Designing a minibinder against a DUF192 domain-containing protein

The starting design is a 94-residue, mostly helical minibinder that lays three helices and a short strand against a DUF192 domain-containing protein from Xanthomonadales. All structures and effects on binding described here are computed predictions, not laboratory measurements.

Target sequence: MRVGGIYRDDQCVVPCVWRAASWWERARGLLGRPALRQGEGLLIEPCASVHTFWMGYPIDLAFLDADDRVVRTCTGVLPWRARASRGACKTLELPVGALEALSLAPGDQCTWQAS

Starting design: HESLQERINRALKKFVLENAGKMSLAELMEKIFLVIMGVAAEGGEEDVVVDKRGFLEVLRLAERIMEKNGSDEEDLRELRDLIRELEREIEEEQ

The binder's strand and flanking loops form backbone hydrogen bonds with target Trp80, Ala82 and Ala84, while binder Glu46 and Asp47 pair with nearby target arginines. Helix 2 covers target Trp23, Trp24 and a patch running from Ser49 to Phe53. Helices 3 and 4 gather around target Trp54 and Trp80. This design is the first incumbent, the best design so far, on which each round's edits are made.

Round 1 is F33Y+K52W+L86W. Binder Phe33 rests against target Trp23, Ser49, Val50, His51 and Phe53, while binder Lys52 and Leu86 flank target Trp80. With these edits, the complex is predicted to form far less readily. The binder cannot be placed reliably, perhaps because three larger side chains crowd the interface.

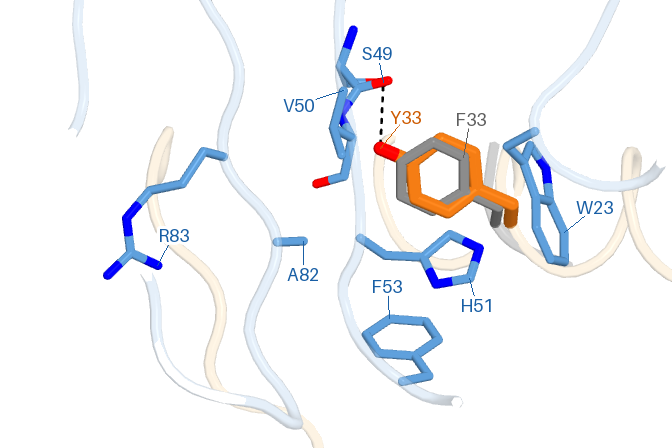
F33Y beside target Trp23, Ser49, His51 and Phe53, with the old side chain gray, the new one orange and the target's residues blue. Throughout, dashed lines are the polar contacts of just the one model drawn; the text follows the consensus of the predictions, so the two can differ.

Round 2 is E30F+E46I+D47Q. Binder Glu30 hydrogen-bonds to target Ser22 and the Trp24 backbone. Binder Glu46 forms a salt bridge with target Arg72, and Asp47 with both Arg72 and Arg83. The result is expected to be a much poorer binder than the incumbent. No dependable binding mode emerges, plausibly because so much polar pairing goes at once.

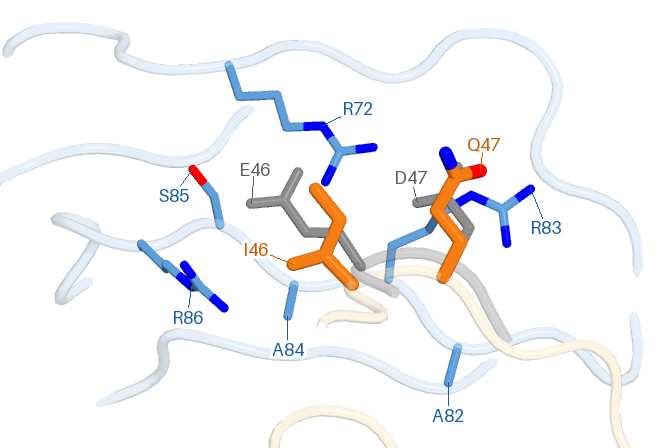
E46I and D47Q near target Arg72, Arg83 and Ala84.

Round 3 is D47E+F55I. Binder Asp47 bridges the two arginines, and Phe55 lies against target Trp54 and Trp80. After these edits, the binder shows a loss in predicted affinity. Glu47 keeps both salt bridges, but Ile55 only grazes the tryptophans, so the missing aromatic ring is the likelier cause.

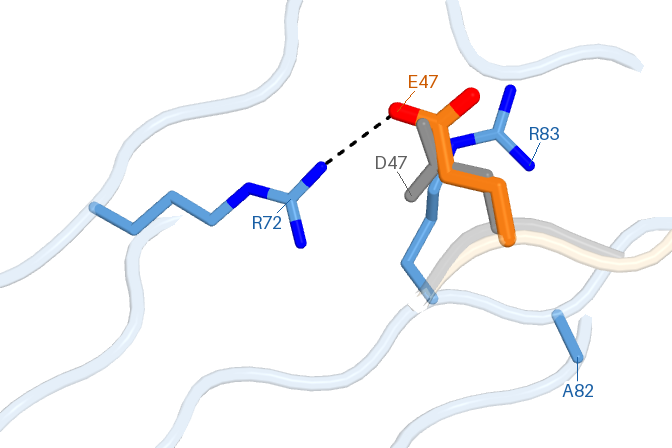
D47E with target Arg72, Ala82 and Arg83.

Round 4 is E30D+V48N+L82A. Binder Glu30 meets target Ser22 through Trp24, Val48 pairs with target Ala82, and Leu82 touches target Trp24, Leu31 and Trp54. The modelled complex forms far less readily. Asp30 and Asn48 hardly reach their partners, and the new alanine holds only Trp54. Binder Glu46 also loses its backbone bond and Asp47 its bridge to Arg72, which suggests a loosened strand.

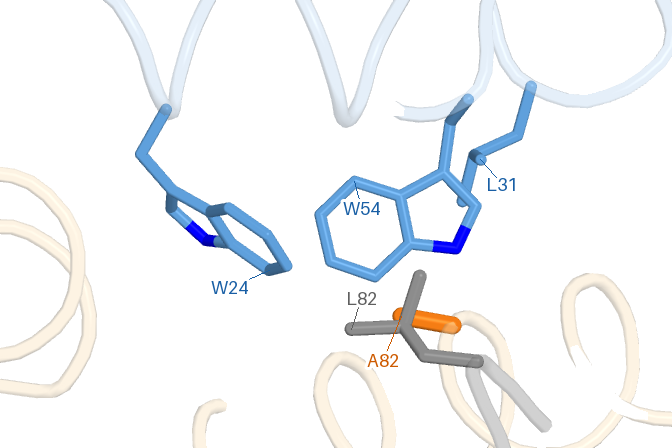
L82A among target Trp24, Leu31 and Trp54.

Round 5 is V49F+E78W+L82Y. Binder Val49 lies along target Arg81, Glu78 forms a salt bridge with target Arg28, and Leu82 sits by target Leu31 and Trp54. The prediction is a much poorer binder than the incumbent. Its placement is too uncertain for contacts to explain why.

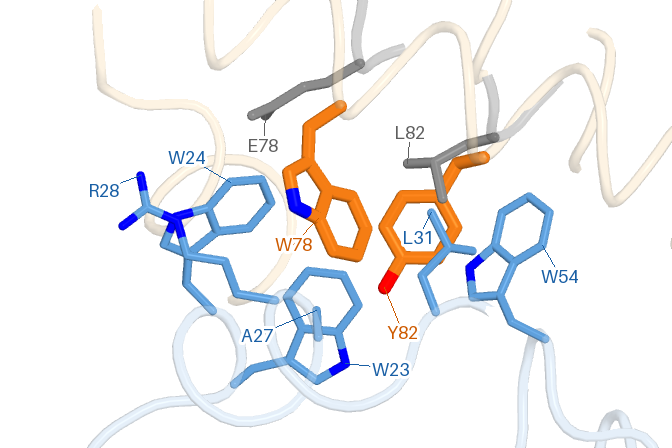
L82Y and E78W near target Trp24, Arg28, Leu31 and Trp54.

Round 6 is M29W+D47Q+E78W. Binder Met29 nestles among target Trp23, Trp24 and Trp54, and both acids pair with target arginines. After these edits, computed affinity falls sharply, with no trustworthy arrangement of the chains. Lost charge pairs and added bulk could each contribute.

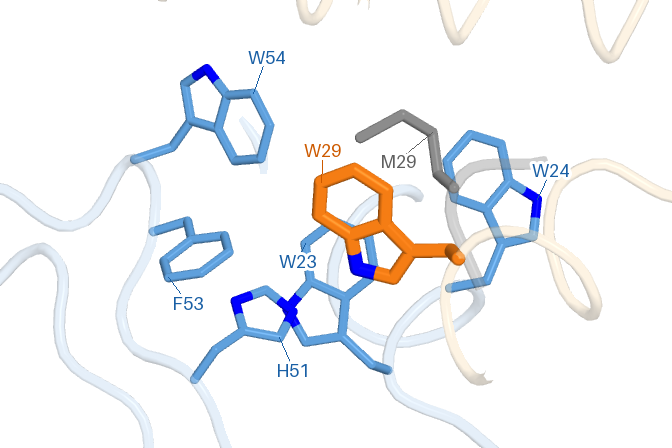
M29W among target Trp23, Trp24 and Trp54.

Round 7 is F33Q+L86H. Binder Phe33 covers the patch around target His51, and Leu86 touches target Trp80. The complex is expected to form far less readily. Gln33 hydrogen-bonds to target Trp23 and Ser49 but leaves target Val50 and Phe53, while His86 stays on Trp80. Binder Met37, Leu59 and Leu82 lose interactions too, so the new hydrogen bonds apparently cannot offset a looser fit.

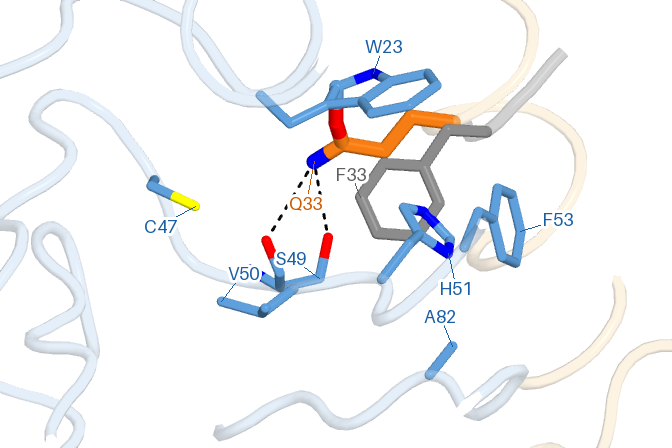
F33Q beside target Trp23, Ser49, His51 and Phe53.

Round 8 is A26P+E46T. Binder Ala26 touches target Trp24, and Glu46 engages target Arg72 and the Ala84 backbone. This is predicted to be a better binder, and it becomes the incumbent. Pro26 stays against Trp24, and Thr46 keeps the backbone bond without the salt bridge, which therefore looks dispensable. Proline may steady the start of helix 2 and threonine may favor an extended backbone, but their effects cannot be separated.

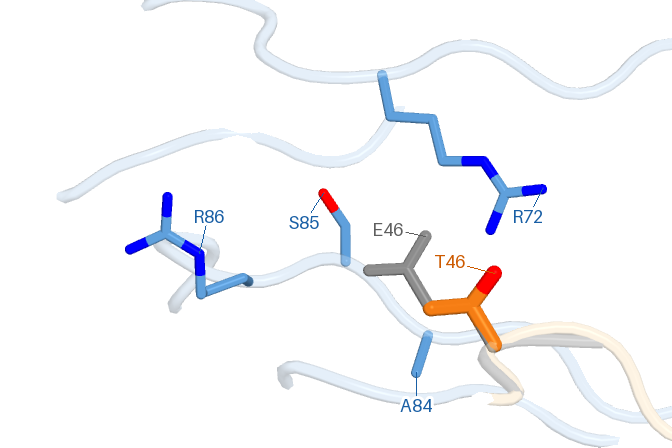
E46T near target Arg72 and Ala84.

Round 9 is P26W+E78W+E89I. Binder Pro26 touches target Trp24, Glu78 pairs with target Arg28, and Glu89 hydrogen-bonds to target Trp80. After these edits, modelled affinity drops below the incumbent's. Both new tryptophans lean on Trp24 and Arg28, and Ile89 still touches Trp80. The added surface seems not to repay the lost salt bridge and hydrogen bond.

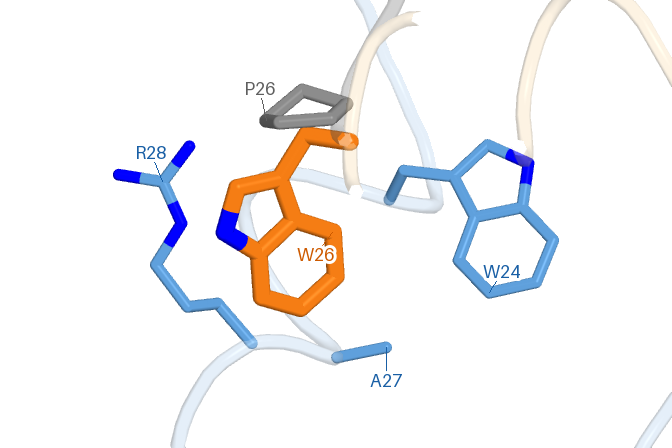
P26W with target Trp24, Ala27 and Arg28.

Round 10 is P26N+L59M+L86I. The old residues touch target Trp24, Trp54 and Trp80, respectively. The edited complex is predicted to form far less readily. Asn26 and Ile86 keep their partners, and helix 2 gains contacts around target Trp23. However, binder Met59 and Glu85 are off Trp54 and Leu82 loses its backbone hydrogen bond there, so a weaker hold on that tryptophan may be responsible.

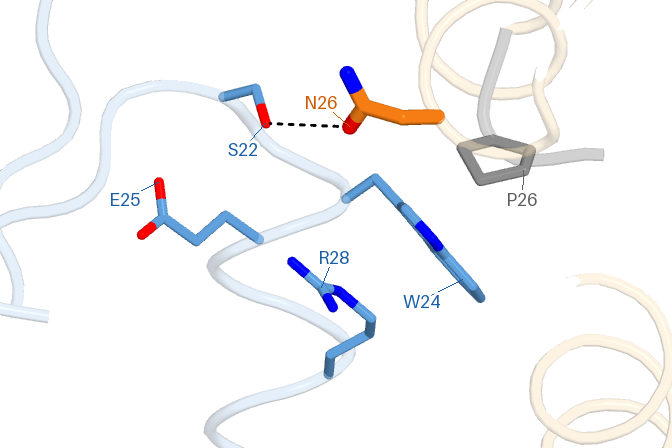
P26N near target Ser22, Trp24 and Arg28.

Round 11 is F33H+G38A+E73P. Binder Phe33 now touches target Ser49, Val50, His51 and Phe53, while Gly38 and Glu73 have no lasting contact with the target. The design is expected to bind better than the incumbent and replaces it. His33 hydrogen-bonds to target Ser49 and stays against Val50 and His51, so a compact polar ring may suit this partly polar patch. Ala38 and Pro73 stay off the target but could help by stabilizing their helices.

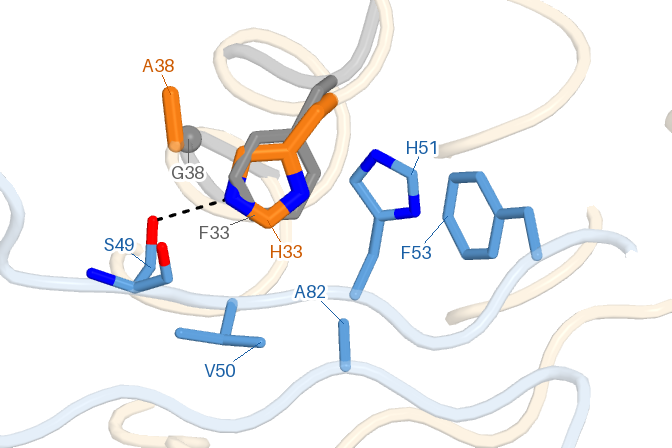
F33H and G38A with target Ser49, Val50, His51 and Phe53.

Round 12 is L25M+I36Y+L82G. Binder Leu25 has drifted off the target, Ile36 touches target Phe53, and Leu82 touches target Leu31 and Trp54. After these edits, predicted affinity is about level with that of the incumbent, which stays. Met25 makes no stable contact, Tyr36 keeps Phe53, and Gly82 retains only the backbone hydrogen bond to Trp54. The leucine side chain appears expendable, though new contacts from binder Met37 and Val50 may compensate.

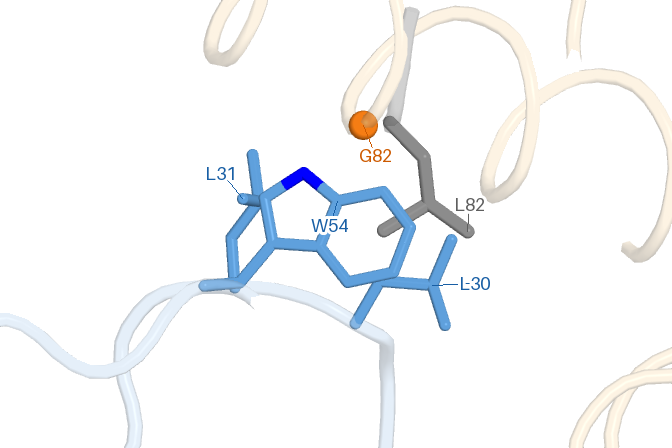
L82G beside target Leu30, Leu31 and Trp54.

Round 13 is D47T+L82F+E85D. Binder Asp47 holds target Arg72 and Arg83, while Leu82 and Glu85 adjoin target Trp54. The computed complex forms far less readily. No reliable docking is found, and losing the salt bridges is only one possible reason.

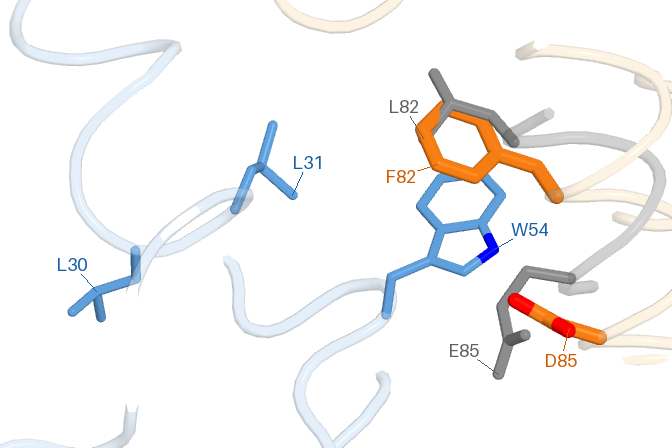
L82F and E85D near target Leu30, Leu31 and Trp54.

Round 14 is P26E+H33V+T46V. Binder Pro26 now just brushes target Trp24, His33 bonds to target Ser49, and Thr46 pairs with target Ala84. The prediction is a much poorer binder. Glu26 touches Trp24 and Val46 keeps just the backbone bond, while Val33 reaches only target His51. Giving up the histidine's ring and hydrogen bond probably contributes.

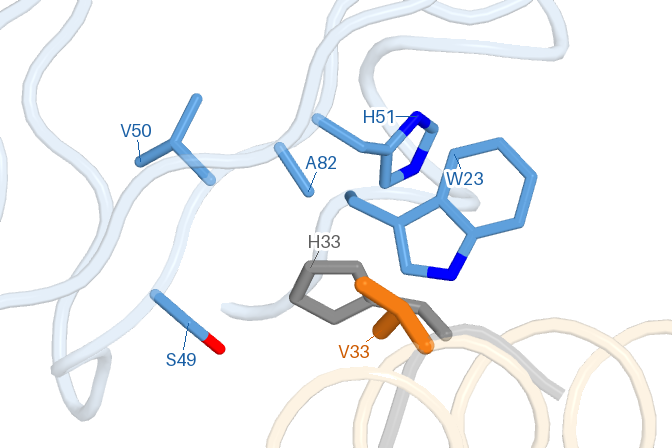
H33V with target Ser49, Val50 and His51.

Round 15 is K52I+L59M+E78D. Binder Lys52 touches target Trp80, Leu59 touches target Trp54, and Glu78 no longer has a consistent partner. After these edits, the binder is expected to lose affinity. Ile52 and Met59 keep their partners, and Asp78 gains a salt bridge with target Arg28, so the contacts leave the loss unexplained.

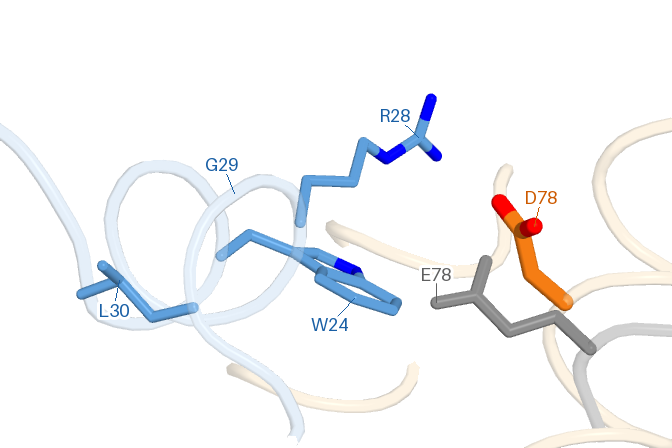
E78D near target Trp24 and Arg28.

Round 16 is V35T+E85R+E91A. Of the old residues, only binder Glu85 consistently meets the target, at Trp54. The complex is predicted to form more readily, making this design the incumbent. Arg85 lies against Trp54 and adds a hydrogen bond to its backbone, as a long side chain tipped with donors can. That may explain the gain, although Thr35 and Ala91 could act from outside the interface.

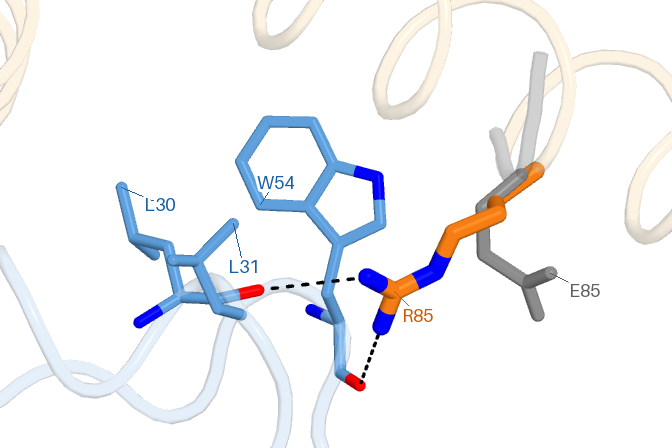
E85R beside target Leu30, Leu31 and Trp54.

Round 17 is D47N+D51A. Binder Asp47 bridges target Arg72 and Arg83, and Asp51 has no regular target partner. The result is modelled as a much poorer binder. The binder shifts, with Ala51 touching target Trp80, Asn47 disengaged, and Thr46 losing its hydrogen bonds to target Arg72 and Ala84. Asparagine has nearly aspartate's shape, which suggests that the charge helps anchor the strand.

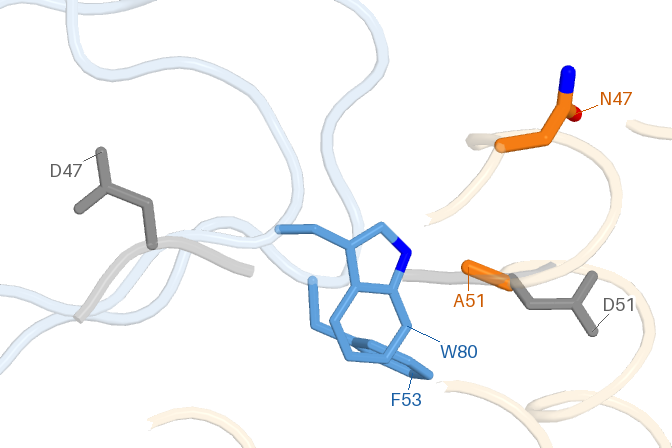
D47N and D51A with target Phe53 and Trp80, the old binder overlaid on the new pose.

Round 18 is D47Y+L82Y. Binder Asp47 holds the same arginines, and Leu82 now touches target Leu30 and Trp54. After these edits, predicted affinity falls. Tyr47 rests on target Arg83 without salt bridges, Tyr82 fits against target Leu31 and Trp54, and binder Arg85 loses its bond to the Trp54 backbone. Either polar loss could account for the decline.

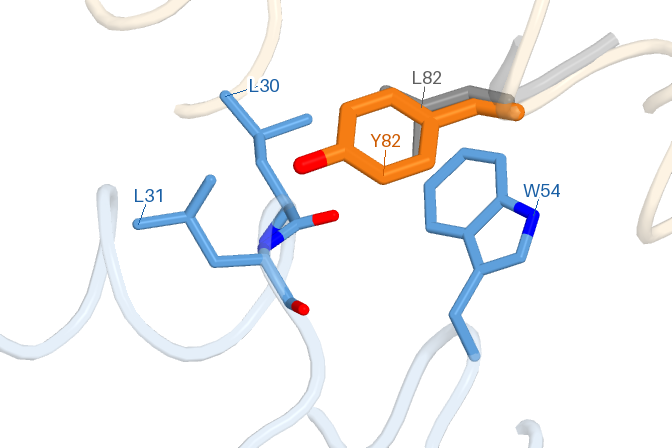
L82Y near target Leu30, Leu31 and Trp54.

The best design overall is that of round 16, which carries A26P+F33H+V35T+G38A+E46T+E73P+E85R+E91A. It is predicted to bind far better than the starting design, and its interface is modelled with confidence.

Final design: HESLQERINRALKKFVLENAGKMSLPELMEKIHLTIMAVAAEGGETDVVVDKRGFLEVLRLAERIMEKNGSDPEDLRELRDLIRRLEREIAEEQ

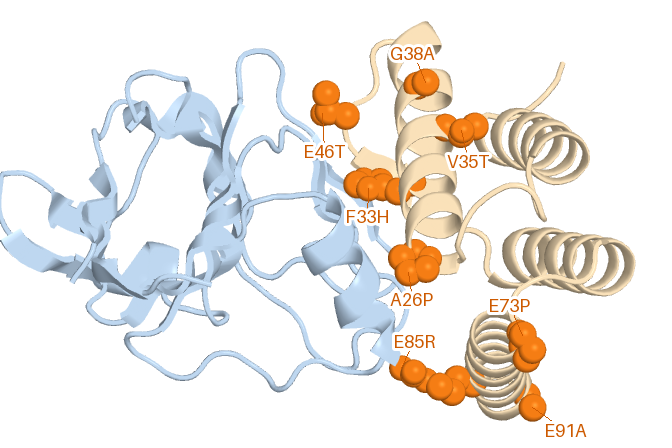
The whole final complex, with the target pale blue, the binder pale orange and side chains that differ from the start as orange spheres.

The predictions favor a binder whose residues 46 to 50 pair backbone to backbone with target Trp80, Ala82 and Ala84. Threonine serves at binder position 46, while position 47 appears to want aspartate facing target Arg72 and Arg83. Every round that replaces it fares worse, although always alongside other edits. At binder position 33, the favored residue is histidine, which combines ring contact with a hydrogen bond to target Ser49.

The target's aromatic loop residues Phe53, Trp54 and Trp80 are best covered by hydrophobic side chains, here binder Met29, Ile36, Val50, Phe55, Leu59 and Leu86. Long polar residues complete the cover, with binder Lys52 against Trp80, Glu89 hydrogen-bonded to it, and Arg85 bonded to the Trp54 backbone. The predictions argue against neutralizing position 47, trading away the ring at 33 or 55, and adding several large aromatic side chains at once.